Single substitutions in a minibinder directed at YtkD

The binder covered an exposed strand of the Bacillaceae nucleoside triphosphatase YtkD, together with neighbouring helices and a loop. It was a 92-residue minibinder whose third strand paired with that target strand through backbone hydrogen bonds. All structures and binding changes described here came from computational prediction, and none was measured.

Target sequence: MMTFKDYYDNTVQLSFTDHPFSTDPRHVWVLCRFKEQWLLTEHPRRGIEFPGGKVEPGETADDAAVREVFEETGGHVAELRYLGQYHVDGKGGLIVKNIYFATVDKLLIKQRYYETNGPVLFEELPEGFQTDKKFSFMMKDQVLLESMKYLKEKELV

Starting binder sequence: MSEVERIKQVALEVIKEVEKEEGVEMDPKRQKAGARGDIFYIYVWIKFKNEEESFIVLIEVPLEALKSKDGDYSKAREILRELIREAVKRVR

In silico complex, binder last:
């Protein structure tokens, strides 16, 4: 269990354990690989970030993770791994998000990516990305850093 | 019941068999299947006992390969069983 502040100074609790905060999380965030590349999306207002979003009525968080990757990047998820969960205690209330690691085997060119400008690929995230205005605030706190550390410790990256 | 729905039922039966055989959790309520064009797909949910992580593995098979022969789904069952076993093995 880790506790820290996010970009907007909200308290975050993060754990790489089996759903410690909610068995019905309403948000997902997905660290995606396509071959030897990180697969991100460009949000028109927030910038470059890993795909994610709200769980819709009638779907599970797992379903939402697969759907959001496809909608925002055109990526077909071949394998999805639940890593952990974090919750954010903000002005609008408590938000609980599942963190996933996804392997994408096909990347389809779509006419529309719904809320985003489509896929962005990196062999490695650029140096200084956490101070780069092109990148979303979602990429600029300890959630990403600890998730990358976890993936490295598991030899997944 | 449509052909796709019949194949989905066969897949769920096979998942229950593999869950028992492999000693893993493969809750039928977490499985998602359907068709996209001439491809049958199923996202197989897998969790190993006493582990924190869970997995979803995509299986895609041509619908033609899974269609019944005179209402007989024996071939579809064998194909799905092998693919679902391989999915469990891949994330083990």

Each candidate carried one substitution and was compared with the current lead, which at first was the starting design.

The first candidate had leucine in place of Glu53, a binder loop residue that lay against the target's Arg81, formed a salt bridge with it and hydrogen-bonded to Tyr150. Against the current lead, predicted binding was weaker. The complex could not be modelled reliably, but leucine can make neither polar interaction, which may account for the loss.

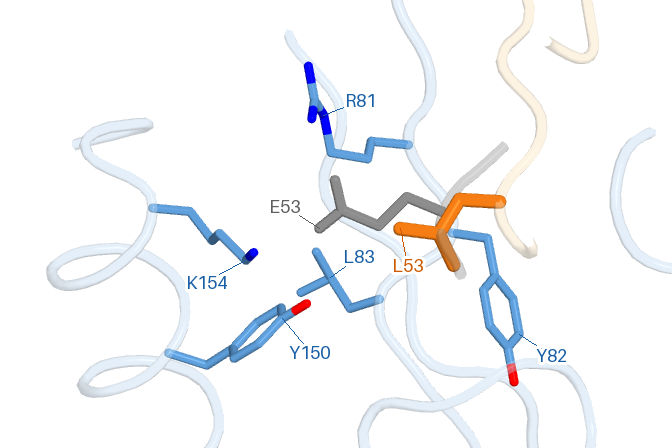
Leucine (orange) in place of Glu53 (gray), with target residues including Arg81 and Tyr150 in blue. In every panel, a dashed line is a polar contact in that particular model; the text counts only contacts that most of the models share.

The next candidate had threonine in place of Ile56, on the binder's third strand. The isoleucine rested against the target's Asp62 and Leu80 and shared a backbone hydrogen bond with Leu80. Should the binder carry this threonine, its affinity was predicted to rise sharply, and the candidate became the current lead. Thr56 kept both interactions with Leu80 but no longer pressed on Asp62, while the binder's Arg90 lost a salt bridge to the target's Glu79. Threonine retains the branched shape that suits a strand, and its smaller, more polar side chain was probably a better neighbour for a carboxylate.

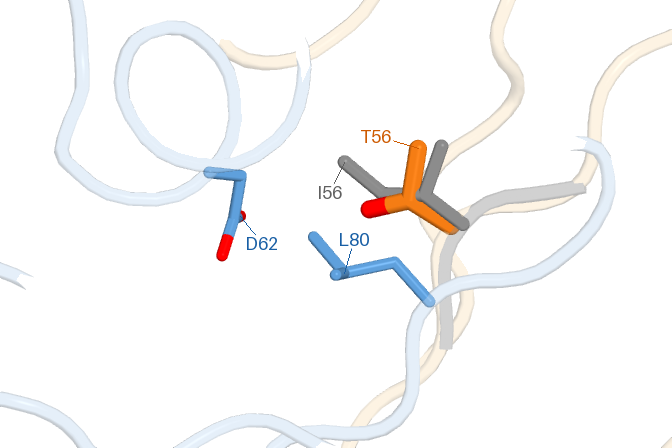
Threonine in place of Ile56, with the target's Asp62 and Leu80.

Tryptophan was then tried in place of Glu53, the partner of the target's Arg81 and Tyr150. With it in place, modelled binding was much weaker than for the current lead. No dependable pose emerged. A bulky, uncharged ring was presumably a poor substitute for the carboxylate.

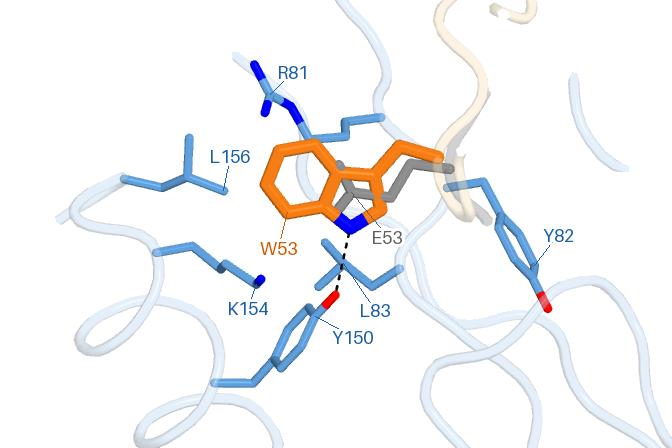
Tryptophan in place of Glu53, with target residues including Arg81, Tyr150 and Leu156.

Serine was examined in place of Tyr43, which reached from the binder's second strand to lie against the target's Val66 and hydrogen-bond to the backbone of Val77. Predicted binding was greatly diminished. Ser43 made no consistent contact with the target. The binder's Leu58 shifted from the target's Ala78 to Val66, Thr56 gained a hydrogen bond to Asp62, and Glu60 was no longer close to Asp105. These adjustments apparently could not replace a ring that both covered a hydrophobic residue and carried a hydroxyl to the target backbone.

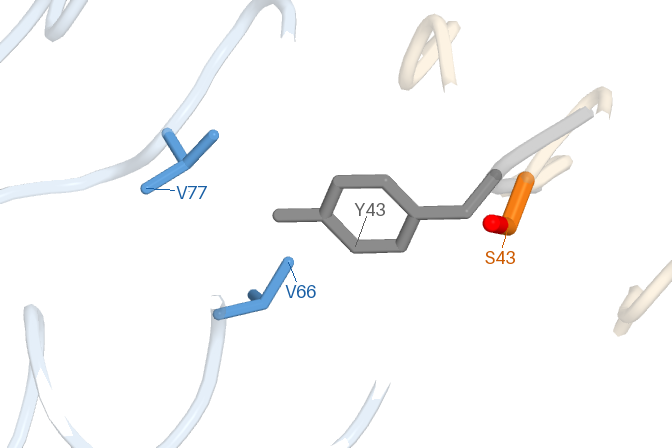
Serine in place of Tyr43, with the target's Val66 and Val77.

Another candidate had tyrosine in place of Val57, a third-strand residue that only grazed the target's Ala78 and Glu79. The computed effect on binding, judged against the current lead, was a reduction. Tyr57 did settle against Glu79, so the contacts alone did not explain the result. A large ring may have been awkward to accommodate beside the paired strands.

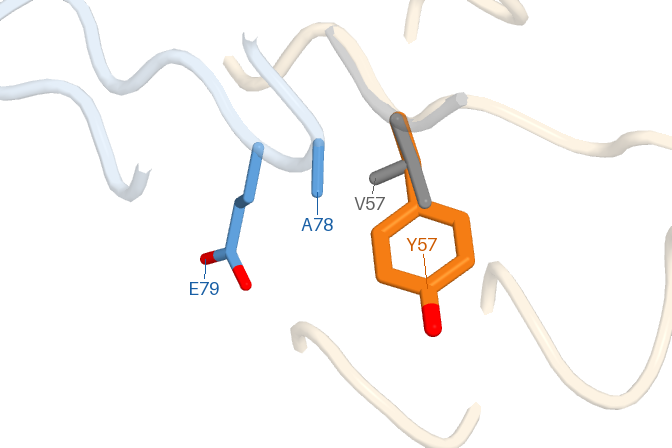
Tyrosine in place of Val57, with the target's Ala78 and Glu79.

On the binder's first strand, leucine was put in place of Lys32, which made only slight contact with the target's Asp63. The result was a much worse binder in the prediction. Leu32 lay more fully against Asp63, but this set hydrocarbon beside an acid and removed a positive charge that had probably offered some attraction even at a distance.

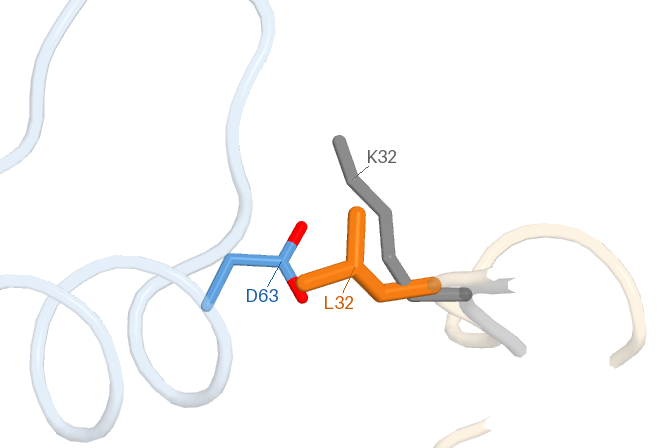
Leucine in place of Lys32, with the target's Asp63.

Lysine was next introduced in place of Trp45, a second-strand residue hydrogen-bonded to the target's Asp62. Relative to the current lead, predicted binding was far weaker. Lys45 hardly reached Asp62, and a salt bridge between that aspartate and the binder's Arg30 disappeared. Complementary charge was not sufficient, perhaps because the rigid indole held its hydrogen-bond donor in position as a flexible lysine could not.

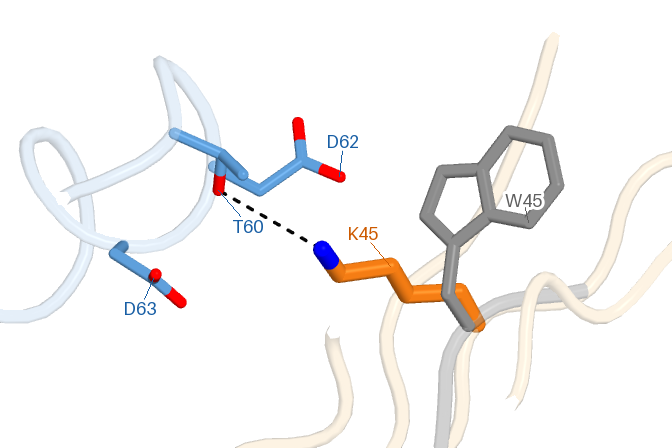
Lysine in place of Trp45, with the target's Thr60, Asp62 and Asp63.

The following candidate had asparagine in place of Glu60, a third-strand residue that formed a salt bridge with the target's Lys106 while sitting near the like-charged Asp105. With this substitution, affinity was expected to fall steeply. Asn60 had no lasting contact with the target. Elsewhere, the binder's Lys32 gained a salt bridge to Asp63 and Arg30 lost its bridge to Asp62. The attraction to Lys106 seemed to be worth more than relief from any repulsion by Asp105.

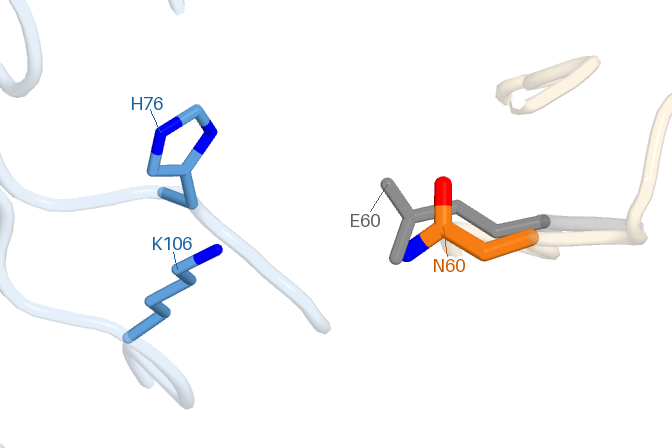
Asparagine in place of Glu60, with the target's His76 and Lys106.

Histidine was tested in place of Lys32, the binder residue at the fringe of the target's Asp63. With histidine there, modelled binding was weaker than for the current lead. Contact with Asp63 remained marginal. Histidine is polar but mostly uncharged at neutral pH, which would fit a loss that was milder than with leucine.

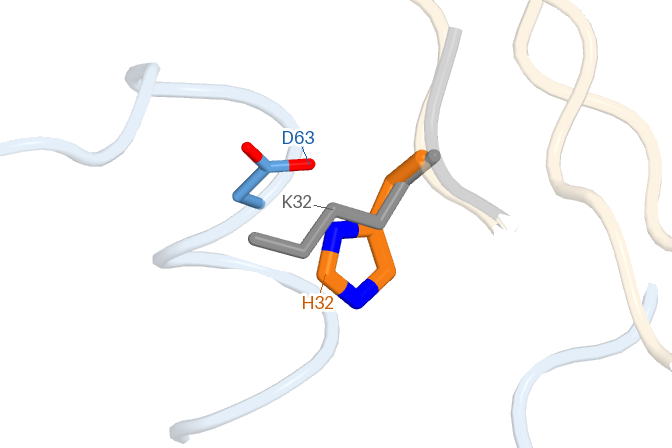
Histidine in place of Lys32, with the target's Asp63.

Leucine was examined in place of Tyr43, whose contacts were with the target's Val66 and the Val77 backbone. Predicted binding was diminished. Leu43 merely brushed Asp63, keeping neither of the tyrosine's interactions, and the binder's Glu60 was no longer near the target's Asp105. Leucine cost less than serine had, suggesting that hydrophobic bulk had some value here but could not stand in for the tyrosine's reach and hydroxyl.

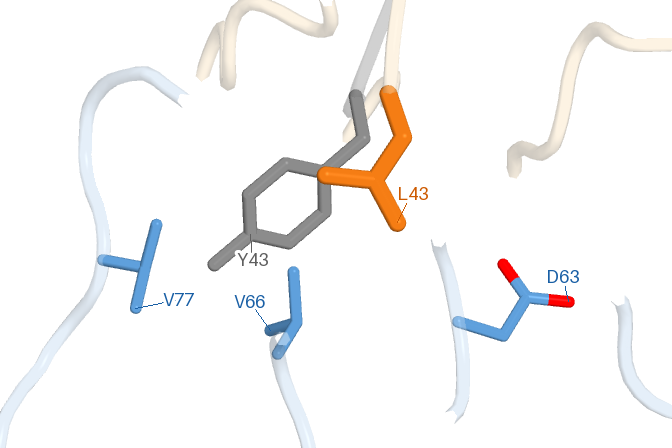
Leucine in place of Tyr43, with the target's Asp63, Val66 and Val77.

A further candidate had aspartate in place of Glu53, shortening the side chain that engaged the target's Arg81 and Tyr150. The computed effect on binding was a large reduction. Asp53 nevertheless kept the packing, the salt bridge and the hydrogen bond, and the only other difference was that the binder's Glu60 left the vicinity of Asp105. The contacts offered no clear explanation, although reaching the same partners with a shorter side chain may have strained the loop.

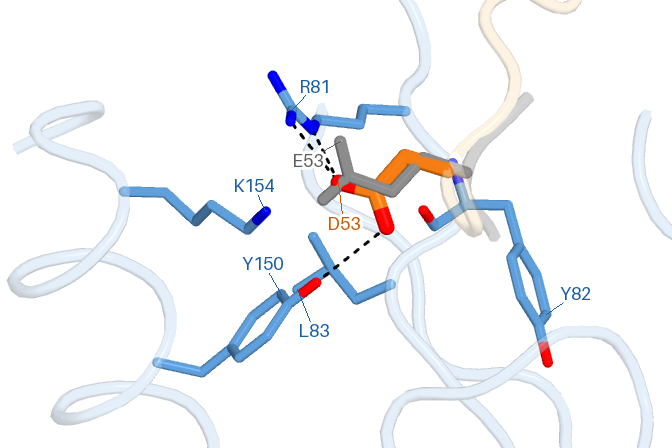
Aspartate in place of Glu53, with target residues including Arg81 and Tyr150.

Glycine in place of Glu53 removed the side chain facing the target's Arg81 and Tyr150 altogether. This gave a far worse predicted binder. Gly53 only skimmed the target's Asp18 and Tyr82, and the loss of the glutamate's interactions was the likely cause.

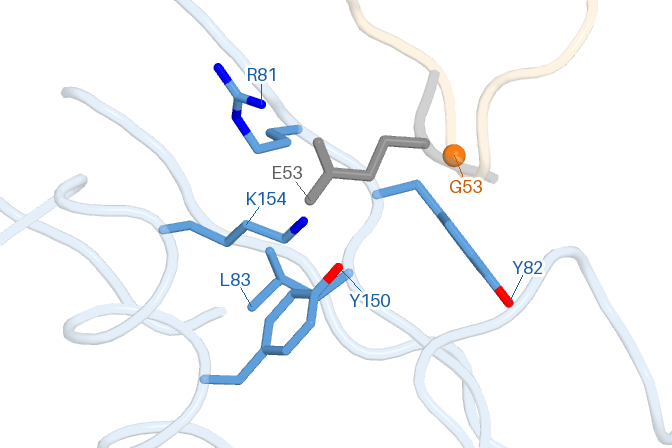
Glycine in place of Glu53, with target residues including Arg81, Tyr82 and Tyr150.

Alanine in place of Glu53 left a methyl group where the glutamate had met the target's Arg81 and Tyr150. Compared with the current lead, modelled binding was much weaker. Ala53 still lay against Arg81 but formed neither the salt bridge nor the hydrogen bond, suggesting that packing alone was inadequate.

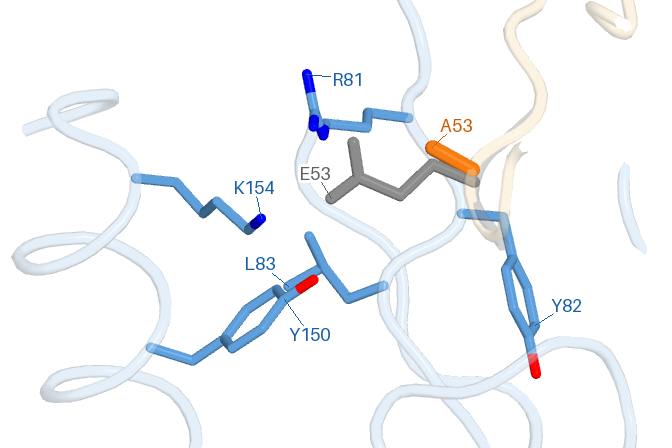
Alanine in place of Glu53, with target residues including Arg81 and Tyr150.

Lysine in place of Glu53 reversed the charge of the residue that bridged to the target's Arg81 and bonded to Tyr150. Affinity was predicted to fall sharply. The binder could not be placed with confidence, though repulsion between lysine and Arg81 was a plausible contributor.

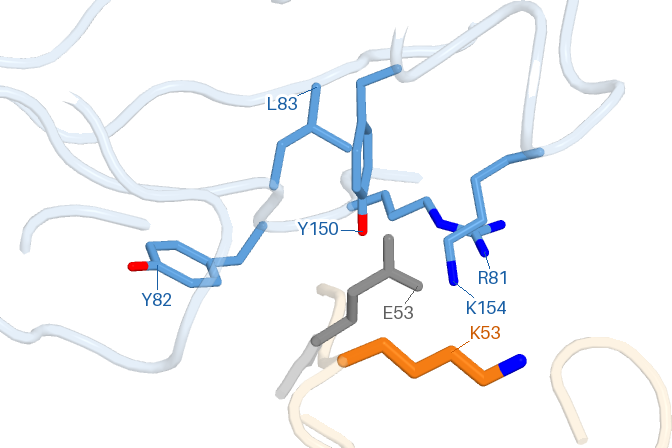
Lysine in place of Glu53, laid onto the earlier design's pose, with target residues including Arg81 and Tyr150.

One position earlier in the binder loop, lysine was put in place of Glu52, which rested on the target's Thr17 and hydrogen-bonded to the backbone of Asp18. With this lysine in place, computed binding was much weaker than for the current lead. Lys52 lay along the target's Phe16, Thr17 and Asp18 and hydrogen-bonded to the Phe16 backbone and to Tyr150. The wider contact did not explain the decline, but the bond to the Asp18 backbone was gone and may have mattered more.

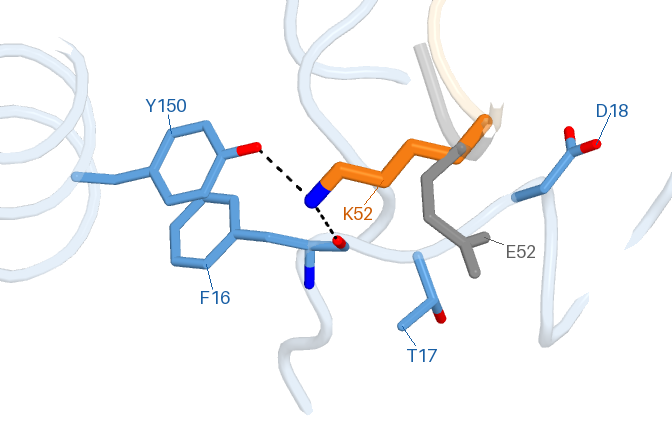
Lysine in place of Glu52, with the target's Phe16, Thr17, Asp18 and Tyr150.

Leucine in place of Glu53, the partner of the target's Arg81 and Tyr150, was examined again, now alongside Thr56. Predicted binding was greatly diminished relative to the current lead. The pose was again uncertain, and Thr56 evidently did not compensate for the missing glutamate.

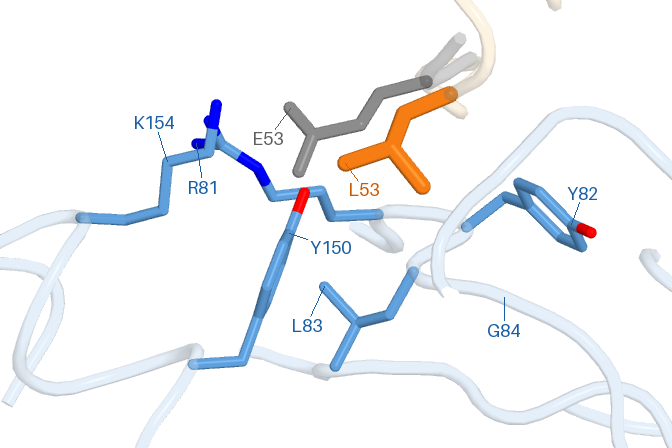
Leucine in place of Glu53, laid onto the earlier design's pose, with target residues including Arg81 and Tyr150.

Methionine in place of Glu53 offered the target's Arg81 and Tyr150 a side chain of similar length without the charge. The modelled effect on binding was a large reduction, and no reliable complex was obtained. Taken with the aspartate result, this suggested that the site needed the glutamate's length and charge together.

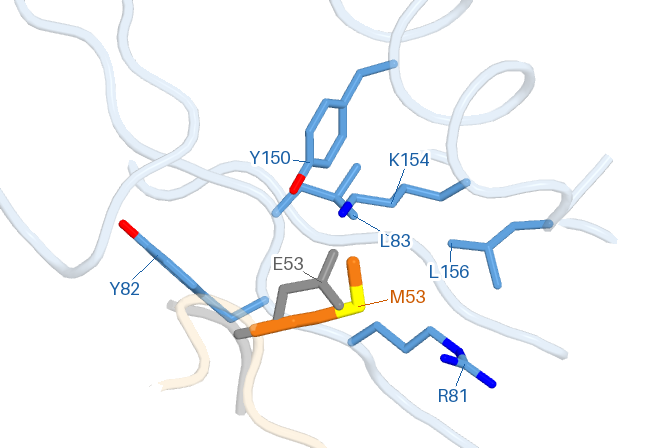
Methionine in place of Glu53, with target residues including Arg81, Tyr150 and Leu156.

Glycine was introduced in place of Asn50, a binder loop residue with no persistent target contact. The result was a better predicted binder, which became the current lead. Gly50 did not engage the target either, so the contacts gave no reason for the gain. Glycine tolerates backbone angles that other residues disfavor and may have eased the loop carrying Glu52 and Glu53.

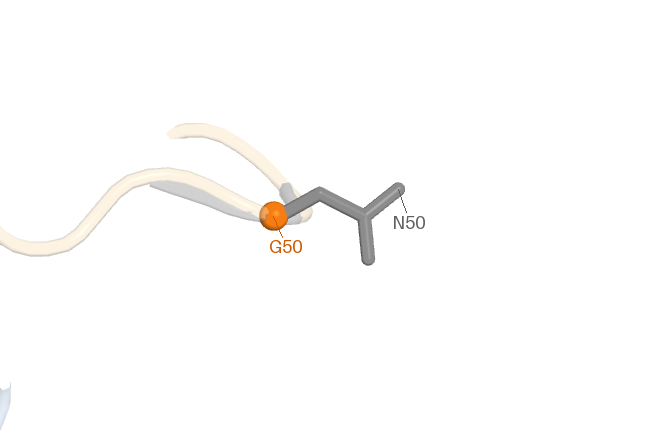
Glycine in place of Asn50, with no target residue close enough to be drawn.

The best design overall therefore combined threonine in place of Ile56 with glycine in place of Asn50. Its interface was modelled with confidence, and it was predicted to bind far better than the starting design.

Final binder sequence: MSEVERIKQVALEVIKEVEKEEGVEMDPKRQKAGARGDIFYIYVWIKFKGEEESFTVLIEVPLEALKSKDGDYSKAREILRELIREAVKRVR

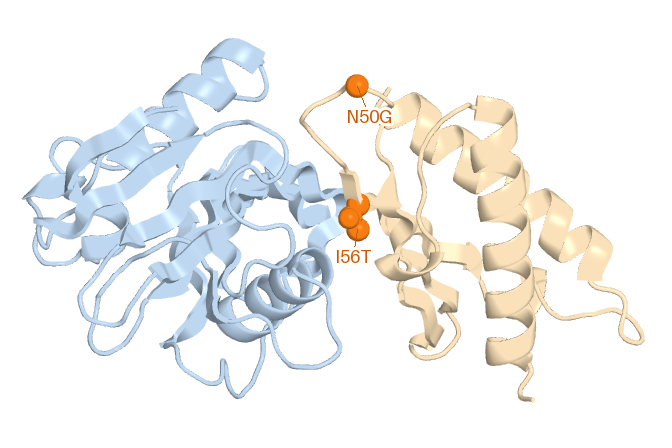
The whole final complex, with the target in pale blue, the binder in pale orange and the substitutions Gly50 and Thr56 as orange spheres.

The predictions favored a binder that paired along the target's exposed strand, with the backbones of Ser54, Thr56 and Leu58 bonded to the target's Tyr82, Leu80 and Ala78. Around this pairing they favored glutamate at binder position 53 for Arg81 and Tyr150, at 60 for Lys106 and at 52 for the Asp18 backbone. On the binder's second strand they favored aromatic hydrogen-bond donors, with Tyr43 serving Val66 and the Val77 backbone and Trp45 serving Asp62. The target's acidic Asp62 and Asp63 were best met by a small polar residue at binder position 56 and a lysine at 32, while glycine suited loop position 50. The predictions disfavored hydrocarbon against those aspartates, a bulky ring at 57, lysine at 45 or 52, and every replacement tried for Glu53, even aspartate.